# Mutating an antibody Fv against a 2Fe-2S iron-sulfur cluster binding domain-containing protein

The target is a 2Fe-2S iron-sulfur cluster binding domain-containing protein: MAESGKLHAASLAPSGRGFAAPAEQTLLLSALAAGIALPHACRNGTCRSCLRPLHEGAVTYRIEWPGLLPEERASGAWVLPCVAYPCSDVVLGD

The starting Fv, numbered sequentially along each chain: VH: QVQLVQSGAEVKKPGASVKVSCKAFGYTFTTRAIHWVRQAPGQGLEWVGWISPRDGVTNYAQKFQGRVTMTRDTSISTAYMELSRLRSDDTAVYYCARLTGTRDPEDIWGQGTMVTVSS VL: DIQMTQSPSSVSASVGDRVTIACRASESIDLFLNWYQQRPGKAPQLLIYAASSLGSGVPSRFSGSGSGTDFTLTINSLQPEDFATYYCQQSFNYPWTFGGGTKLEIK

All structures and outcomes here come from computer prediction, and none from experiment.

## Round 1: heavy-chain R54G

What happens if heavy-chain R54 of the starting design, our initial template, becomes glycine? The mutation is expected to hurt. In CDR-H2, the arginine hydrogen-bonds to the backbone of target L54, G57 and G76 and rests against G76 and A77. With glycine, the model finds no convincing complex, probably because no side chain remains to make those bonds. R54 stays.

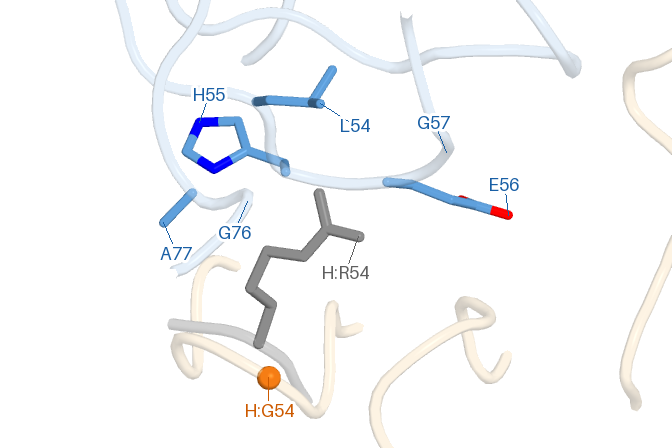
Heavy-chain R54G near target L54, G57, G76 and A77, with the old side chain gray, the new residue orange and the target blue. Each close-up shows one of several predicted models, with close polar atoms joined by dashes; the text follows the consensus of the predictions, so the two can differ.

## Round 2: heavy-chain D104H

How does histidine fare in place of heavy-chain D104? By the model, binding becomes less likely. This CDR-H3 aspartate only grazes target D89, yet the variant cannot be placed reliably on the target. So slight a contact does not explain the result, and the template keeps D104.

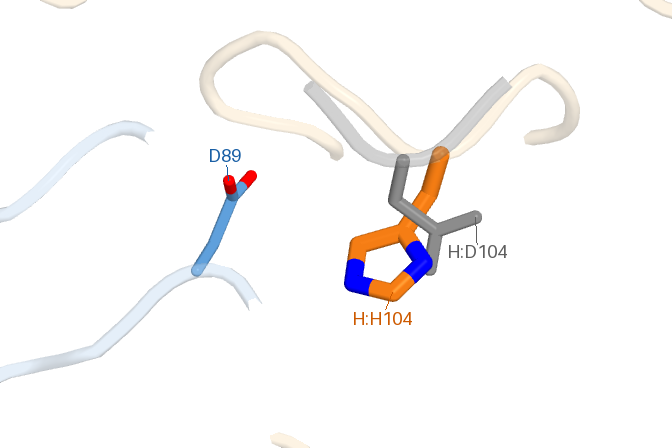
Heavy-chain D104H beside target D89.

## Round 3: heavy-chain T102F

What does an aromatic ring do at heavy-chain T102, also in CDR-H3? It is expected to help. Threonine lies against target A9 and D89, whereas phenylalanine lies against L7 and A9 and hydrogen-bonds to D89 through its own backbone. The ring plausibly suits these nonpolar strand residues, outweighing a lost backbone bond between heavy-chain T31 and target G57. T102F joins the template.

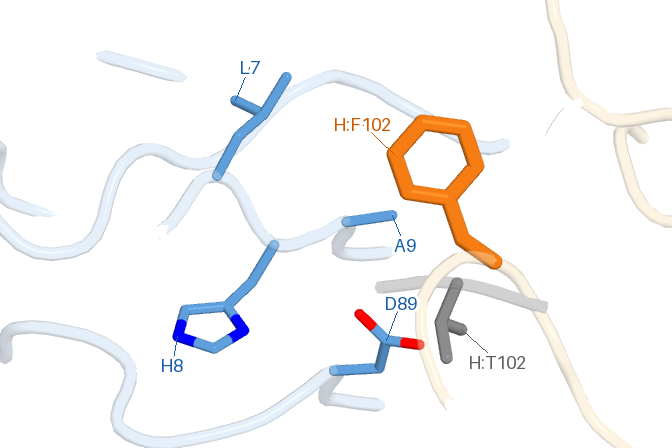
Heavy-chain T102F with target L7, H8, A9 and D89.

## Round 4: heavy-chain A33Y

And a ring at heavy-chain A33, in CDR-H1? Tyrosine here is expected to hurt badly. The alanine's backbone hydrogen-bonds to target E56, and after the mutation no dependable binding arrangement emerges. Where the main chain comes this close to the target, there is probably no room for a bulky side chain. The mutation is dropped.

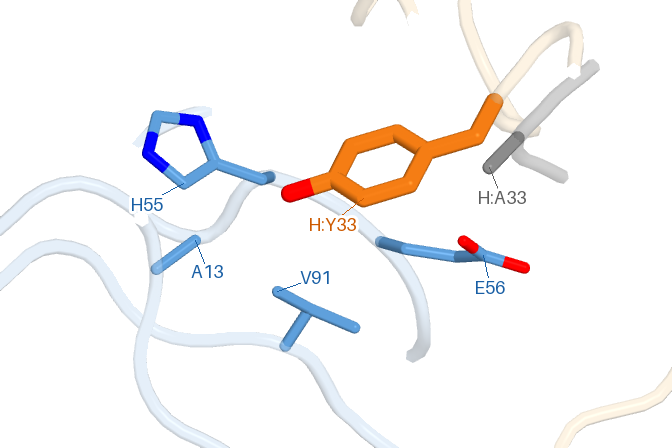
Heavy-chain A33Y with target A13, H55, E56 and V91.

## Round 5: light-chain F32V

What follows when light-chain F32 becomes valine? The model rates binding far less likely. The CDR-L1 phenylalanine covers target A9, G18 and F19, while the valine variant has no trustworthy predicted fit. Valine is hydrophobic too, but presumably too short to replace a broad, flat ring across this patch. F32 remains.

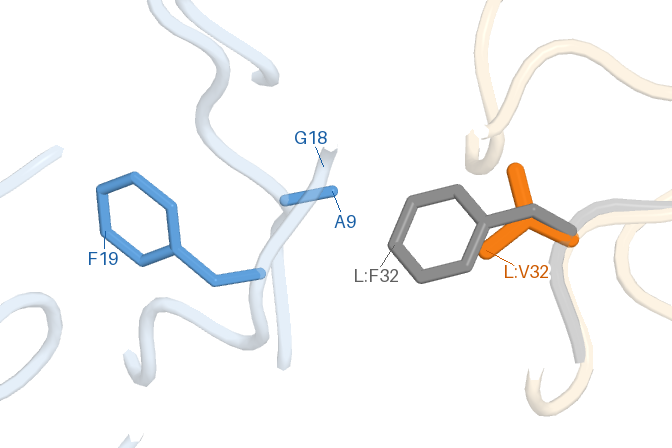
Light-chain F32V, laid onto the earlier design's pose, with target A9, G18 and F19.

## Round 6: heavy-chain D55S

How does serine compare with aspartate at heavy-chain position 55, in CDR-H2? It is expected to hurt, so D55 stays. Both residues hydrogen-bond to target H55, and heavy-chain R103 even gains contact with target L7. The contacts alone leave the decline unexplained, though a charged carboxylate may be a better partner for histidine than a neutral hydroxyl.

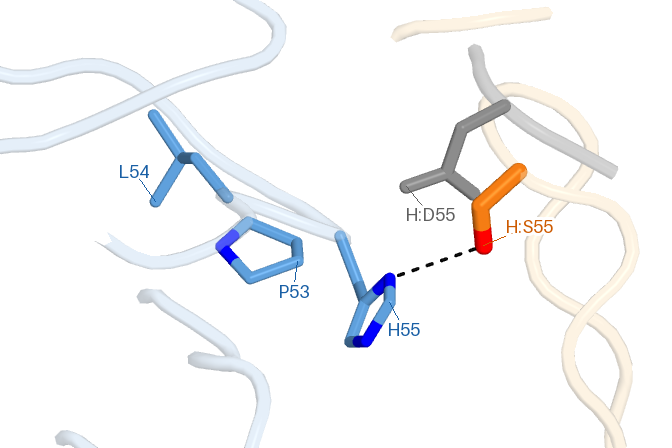
Heavy-chain D55S with target P53, L54 and H55.

## Round 7: heavy-chain T31S

What comes of trimming heavy-chain T31 to serine? The predicted chance of binding is about the same. In the template, this CDR-H1 threonine just brushes target E56 and G57. Serine restores the backbone-to-backbone hydrogen bond with G57, but that bond appears to count for little. The template is unchanged.

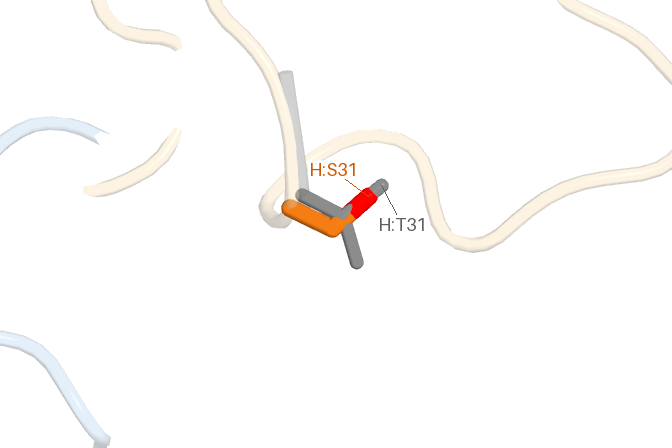
Heavy-chain T31S, with no target residue close enough to be drawn.

## Round 8: light-chain Y94S

What about serine for light-chain Y94, in CDR-L3? Binding is much less likely, by the model. The tyrosine leans on target A13 in this template, and without it the Fv's position on the target becomes uncertain. The large side chain may fill space that serine leaves empty, so Y94 is kept.

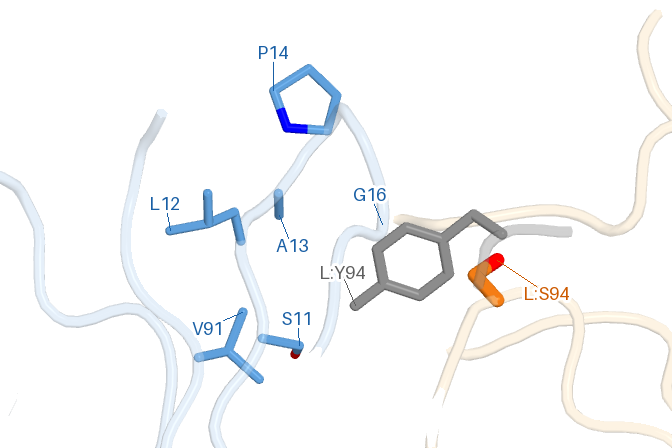
Light-chain Y94S with target A13, P14, G16 and V91.

## Round 9: heavy-chain A33G

What if heavy-chain A33 becomes glycine? This is expected to help greatly. The backbone bond to target E56 persists, heavy-chain W50 gains its own hydrogen bond to E56, and heavy-chain R103 settles against target L7 and H8.

Some packing disappears: heavy-chain R32 with target E56, light-chain F32 with target G18, and light-chain F92 with target R17. Taken with the tyrosine result, this suggests a tight spot where removing even a methyl group lets the neighbours sit better. A33G joins T102F in the template.

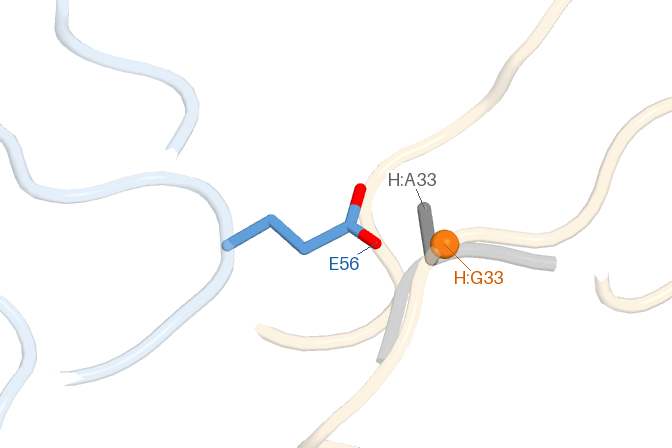
Heavy-chain A33G beside target E56.

## Round 10: light-chain Y94N

How does asparagine do at light-chain Y94? The mutation is expected to hurt and is set aside. Tyrosine now touches target G16 and shares a backbone hydrogen bond with it, and asparagine does both too. Elsewhere, light-chain F32 gains contact with target L7, while heavy-chain W50 loses contact with target H55. As with serine, the missing ring may matter, perhaps as a support for the surrounding interface.

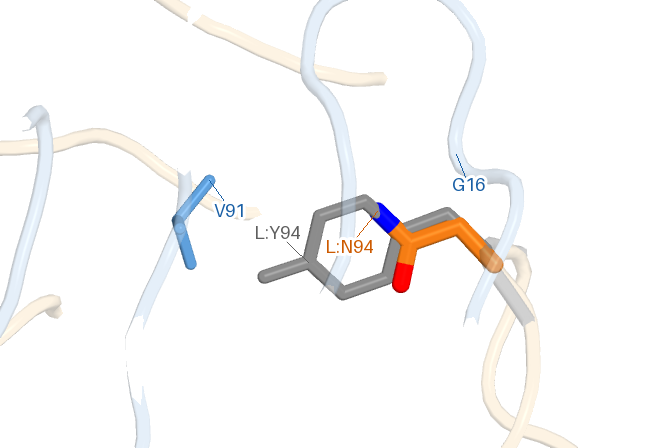
Light-chain Y94N with target G16 and V91.

## Round 11: heavy-chain D55L

What does leucine bring in place of heavy-chain D55? It makes binding less likely in the model. Leucine sits against target P53 and H55 but cannot form the aspartate's hydrogen bond to H55.

Nearby, heavy-chain S52 shifts its bond from the backbone of target H55 to the side chain, and heavy-chain V57 and N59 meet target P14. However, heavy-chain R54 loses its bond to target G57, and heavy-chain R103 its contact with target L7. Serine and leucine together suggest that the carboxylate itself matters, and D55 stays.

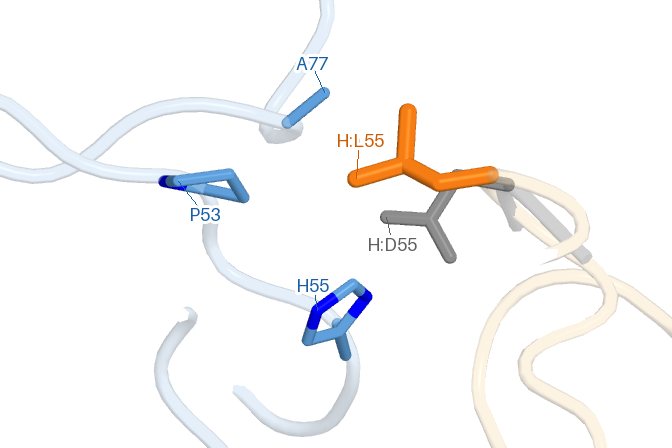
Heavy-chain D55L with target P53, H55 and A77.

## Round 12: light-chain N93Y

Is tyrosine better or worse than light-chain N93, in CDR-L3? It is expected to hurt. Asparagine hydrogen-bonds to the backbone of target G18, while tyrosine instead rests on target R17, and heavy-chain R54 gains contact with target H55. The added packing apparently does not repay the loss of a well-placed polar bond. N93 is retained.

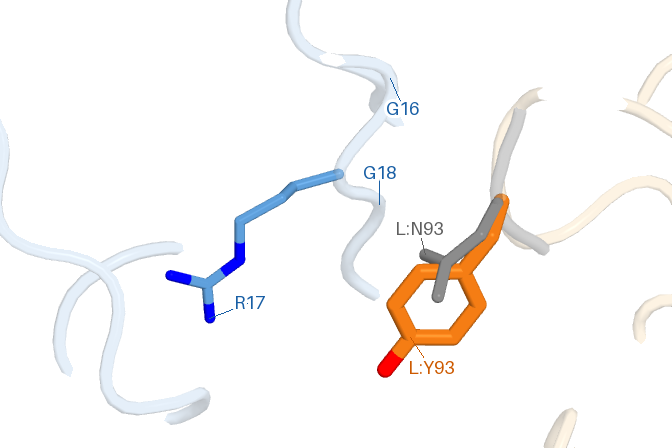
Light-chain N93Y with target G16, R17 and G18.

## Round 13: heavy-chain R103D

What does reversing the charge of heavy-chain R103 do? By the model, binding is about as likely as before, and the template stands. This CDR-H3 arginine contacts target K6, L7, H8 and D89 and bonds to D89 through its backbone, but its positive charge lies near that of K6.

Aspartate keeps the backbone bond, adds hydrogen bonds to target H8 and the D89 backbone, and touches S88 and D89. Heavy-chain G101 also bonds to D89, and heavy-chain R54 meets target H55. Yet the new negative charge sits beside D89, so one repulsion seems to replace another.

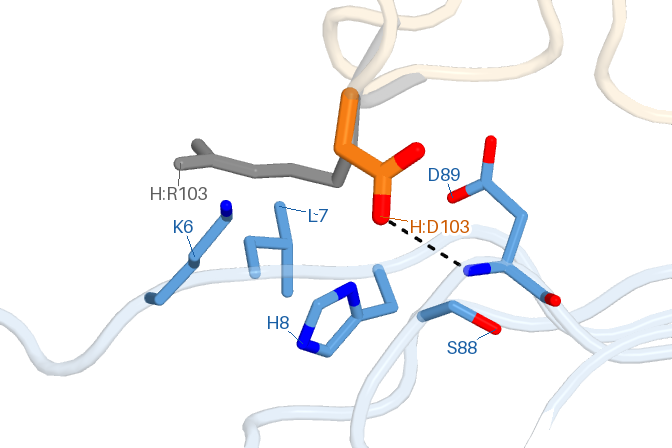
Heavy-chain R103D with target K6, H8, S88 and D89.

## Round 14: heavy-chain R103N

What about neutral asparagine at heavy-chain R103? It is expected to make little difference and is not adopted. Asparagine hydrogen-bonds to target H8 and the L7 backbone and retains the backbone bond to D89. The like-charge pairing is gone, but so is the arginine's packing, and these changes may cancel.

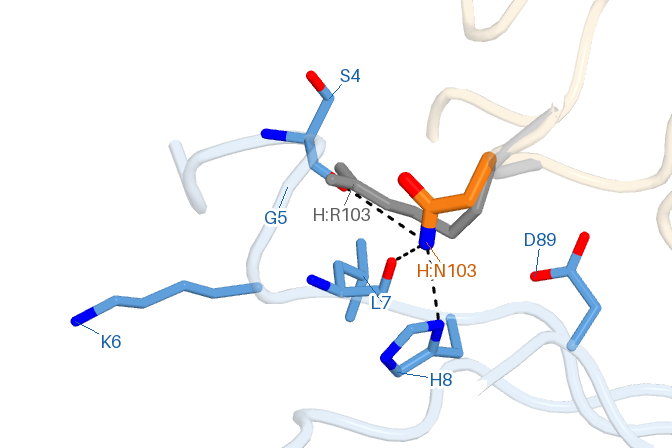
Heavy-chain R103N with target K6, L7, H8 and D89.

## Round 15: heavy-chain R103S

And serine at heavy-chain R103? The model finds binding more likely. Serine gives up the contacts with target K6 and L7, keeps the backbone bond to D89, and nestles against S88 and D89. It also hydrogen-bonds to H8 and to both the side chain and backbone of D89.

Heavy-chain T31 and G101 gain backbone bonds to target G57 and D89 respectively, although the salt bridge from heavy-chain R32 to target E56 and some light-chain packing are lost. Serine seems to offer the close polar fit of aspartate without its repulsion. R103S enters the template.

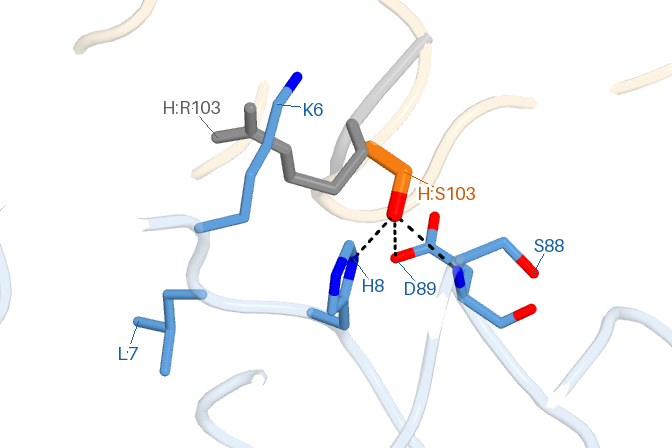
Heavy-chain R103S with target K6, H8, S88 and D89.

## Round 16: heavy-chain G101F

What happens when heavy-chain G101, in CDR-H3, grows into phenylalanine? The predicted outlook hardly moves, so glycine stays. Its backbone bond to target D89 gives way to packing against A9, A10, S11, G18 and D89, and the heavy-chain R32 salt bridge returns. Among other shifts, heavy-chain F102 loses target A20, and heavy-chain S103 loses target S88 and its bond to the D89 backbone. The ring's gains appear to come at its neighbours' expense.

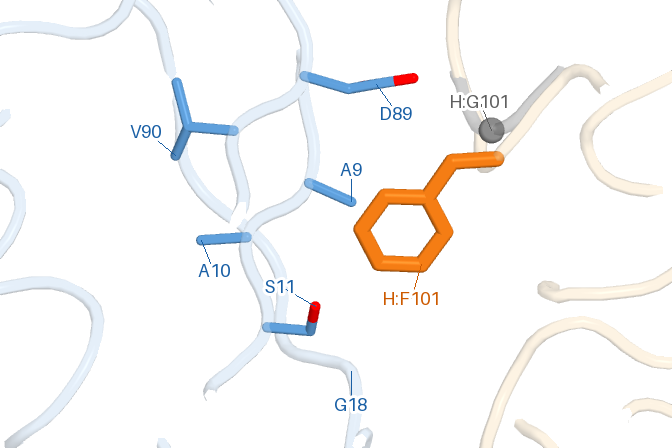
Heavy-chain G101F with target A9, A10, S11, G18 and D89.

## Heavy-chain A33G+T102F+R103S

The best design carries these three mutations and, by the model, is far more likely to bind than the start: VH: QVQLVQSGAEVKKPGASVKVSCKAFGYTFTTRGIHWVRQAPGQGLEWVGWISPRDGVTNYAQKFQGRVTMTRDTSISTAYMELSRLRSDDTAVYYCARLTGFSDPEDIWGQGTMVTVSS VL: DIQMTQSPSSVSASVGDRVTIACRASESIDLFLNWYQQRPGKAPQLLIYAASSLGSGVPSRFSGSGSGTDFTLTINSLQPEDFATYYCQQSFNYPWTFGGGTKLEIK

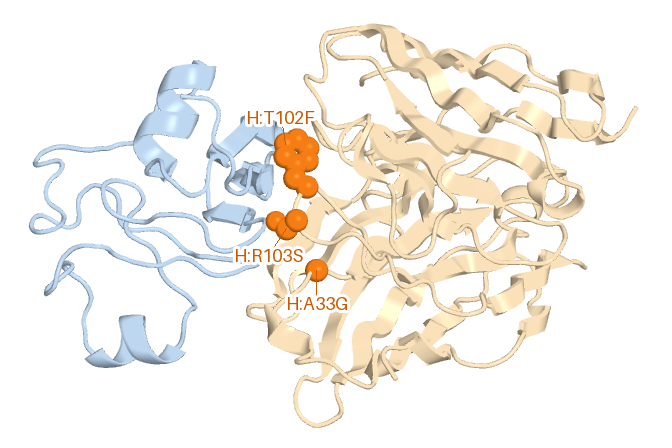
The whole final complex, with the target pale blue, the binder pale orange and heavy-chain A33G+T102F+R103S marked by orange spheres.

So what does this target want from a binder? The predictions favor aromatic side chains over its L7 to A20 stretch. Heavy-chain F102 covers target L7, H8, A9 and A20, light-chain F32 covers A9, G18 and F19, and light-chain Y94 meets P14 and G16. Light-chain F92 and heavy-chain W50 add further packing, though neither is tested by mutation.

Around target L54 to G57, the predictions favor specific polar partners: heavy-chain R54 for the target's backbone and heavy-chain D55 for H55, with glycine at heavy-chain position 33 beside E56. Between target H8 and D89, they prefer a small, neutral hydrogen-bonding residue, heavy-chain S103. Light-chain N93 and heavy-chain D104 are also best kept, the latter for unclear reasons.

The predictions count against bulk at heavy-chain position 33, smaller replacements for light-chain F32 or Y94, and trading side-chain hydrogen bonds for packing alone. Either charge at heavy-chain position 103 does less well than serine, and extra contacts bring no expected benefit when they displace good ones nearby.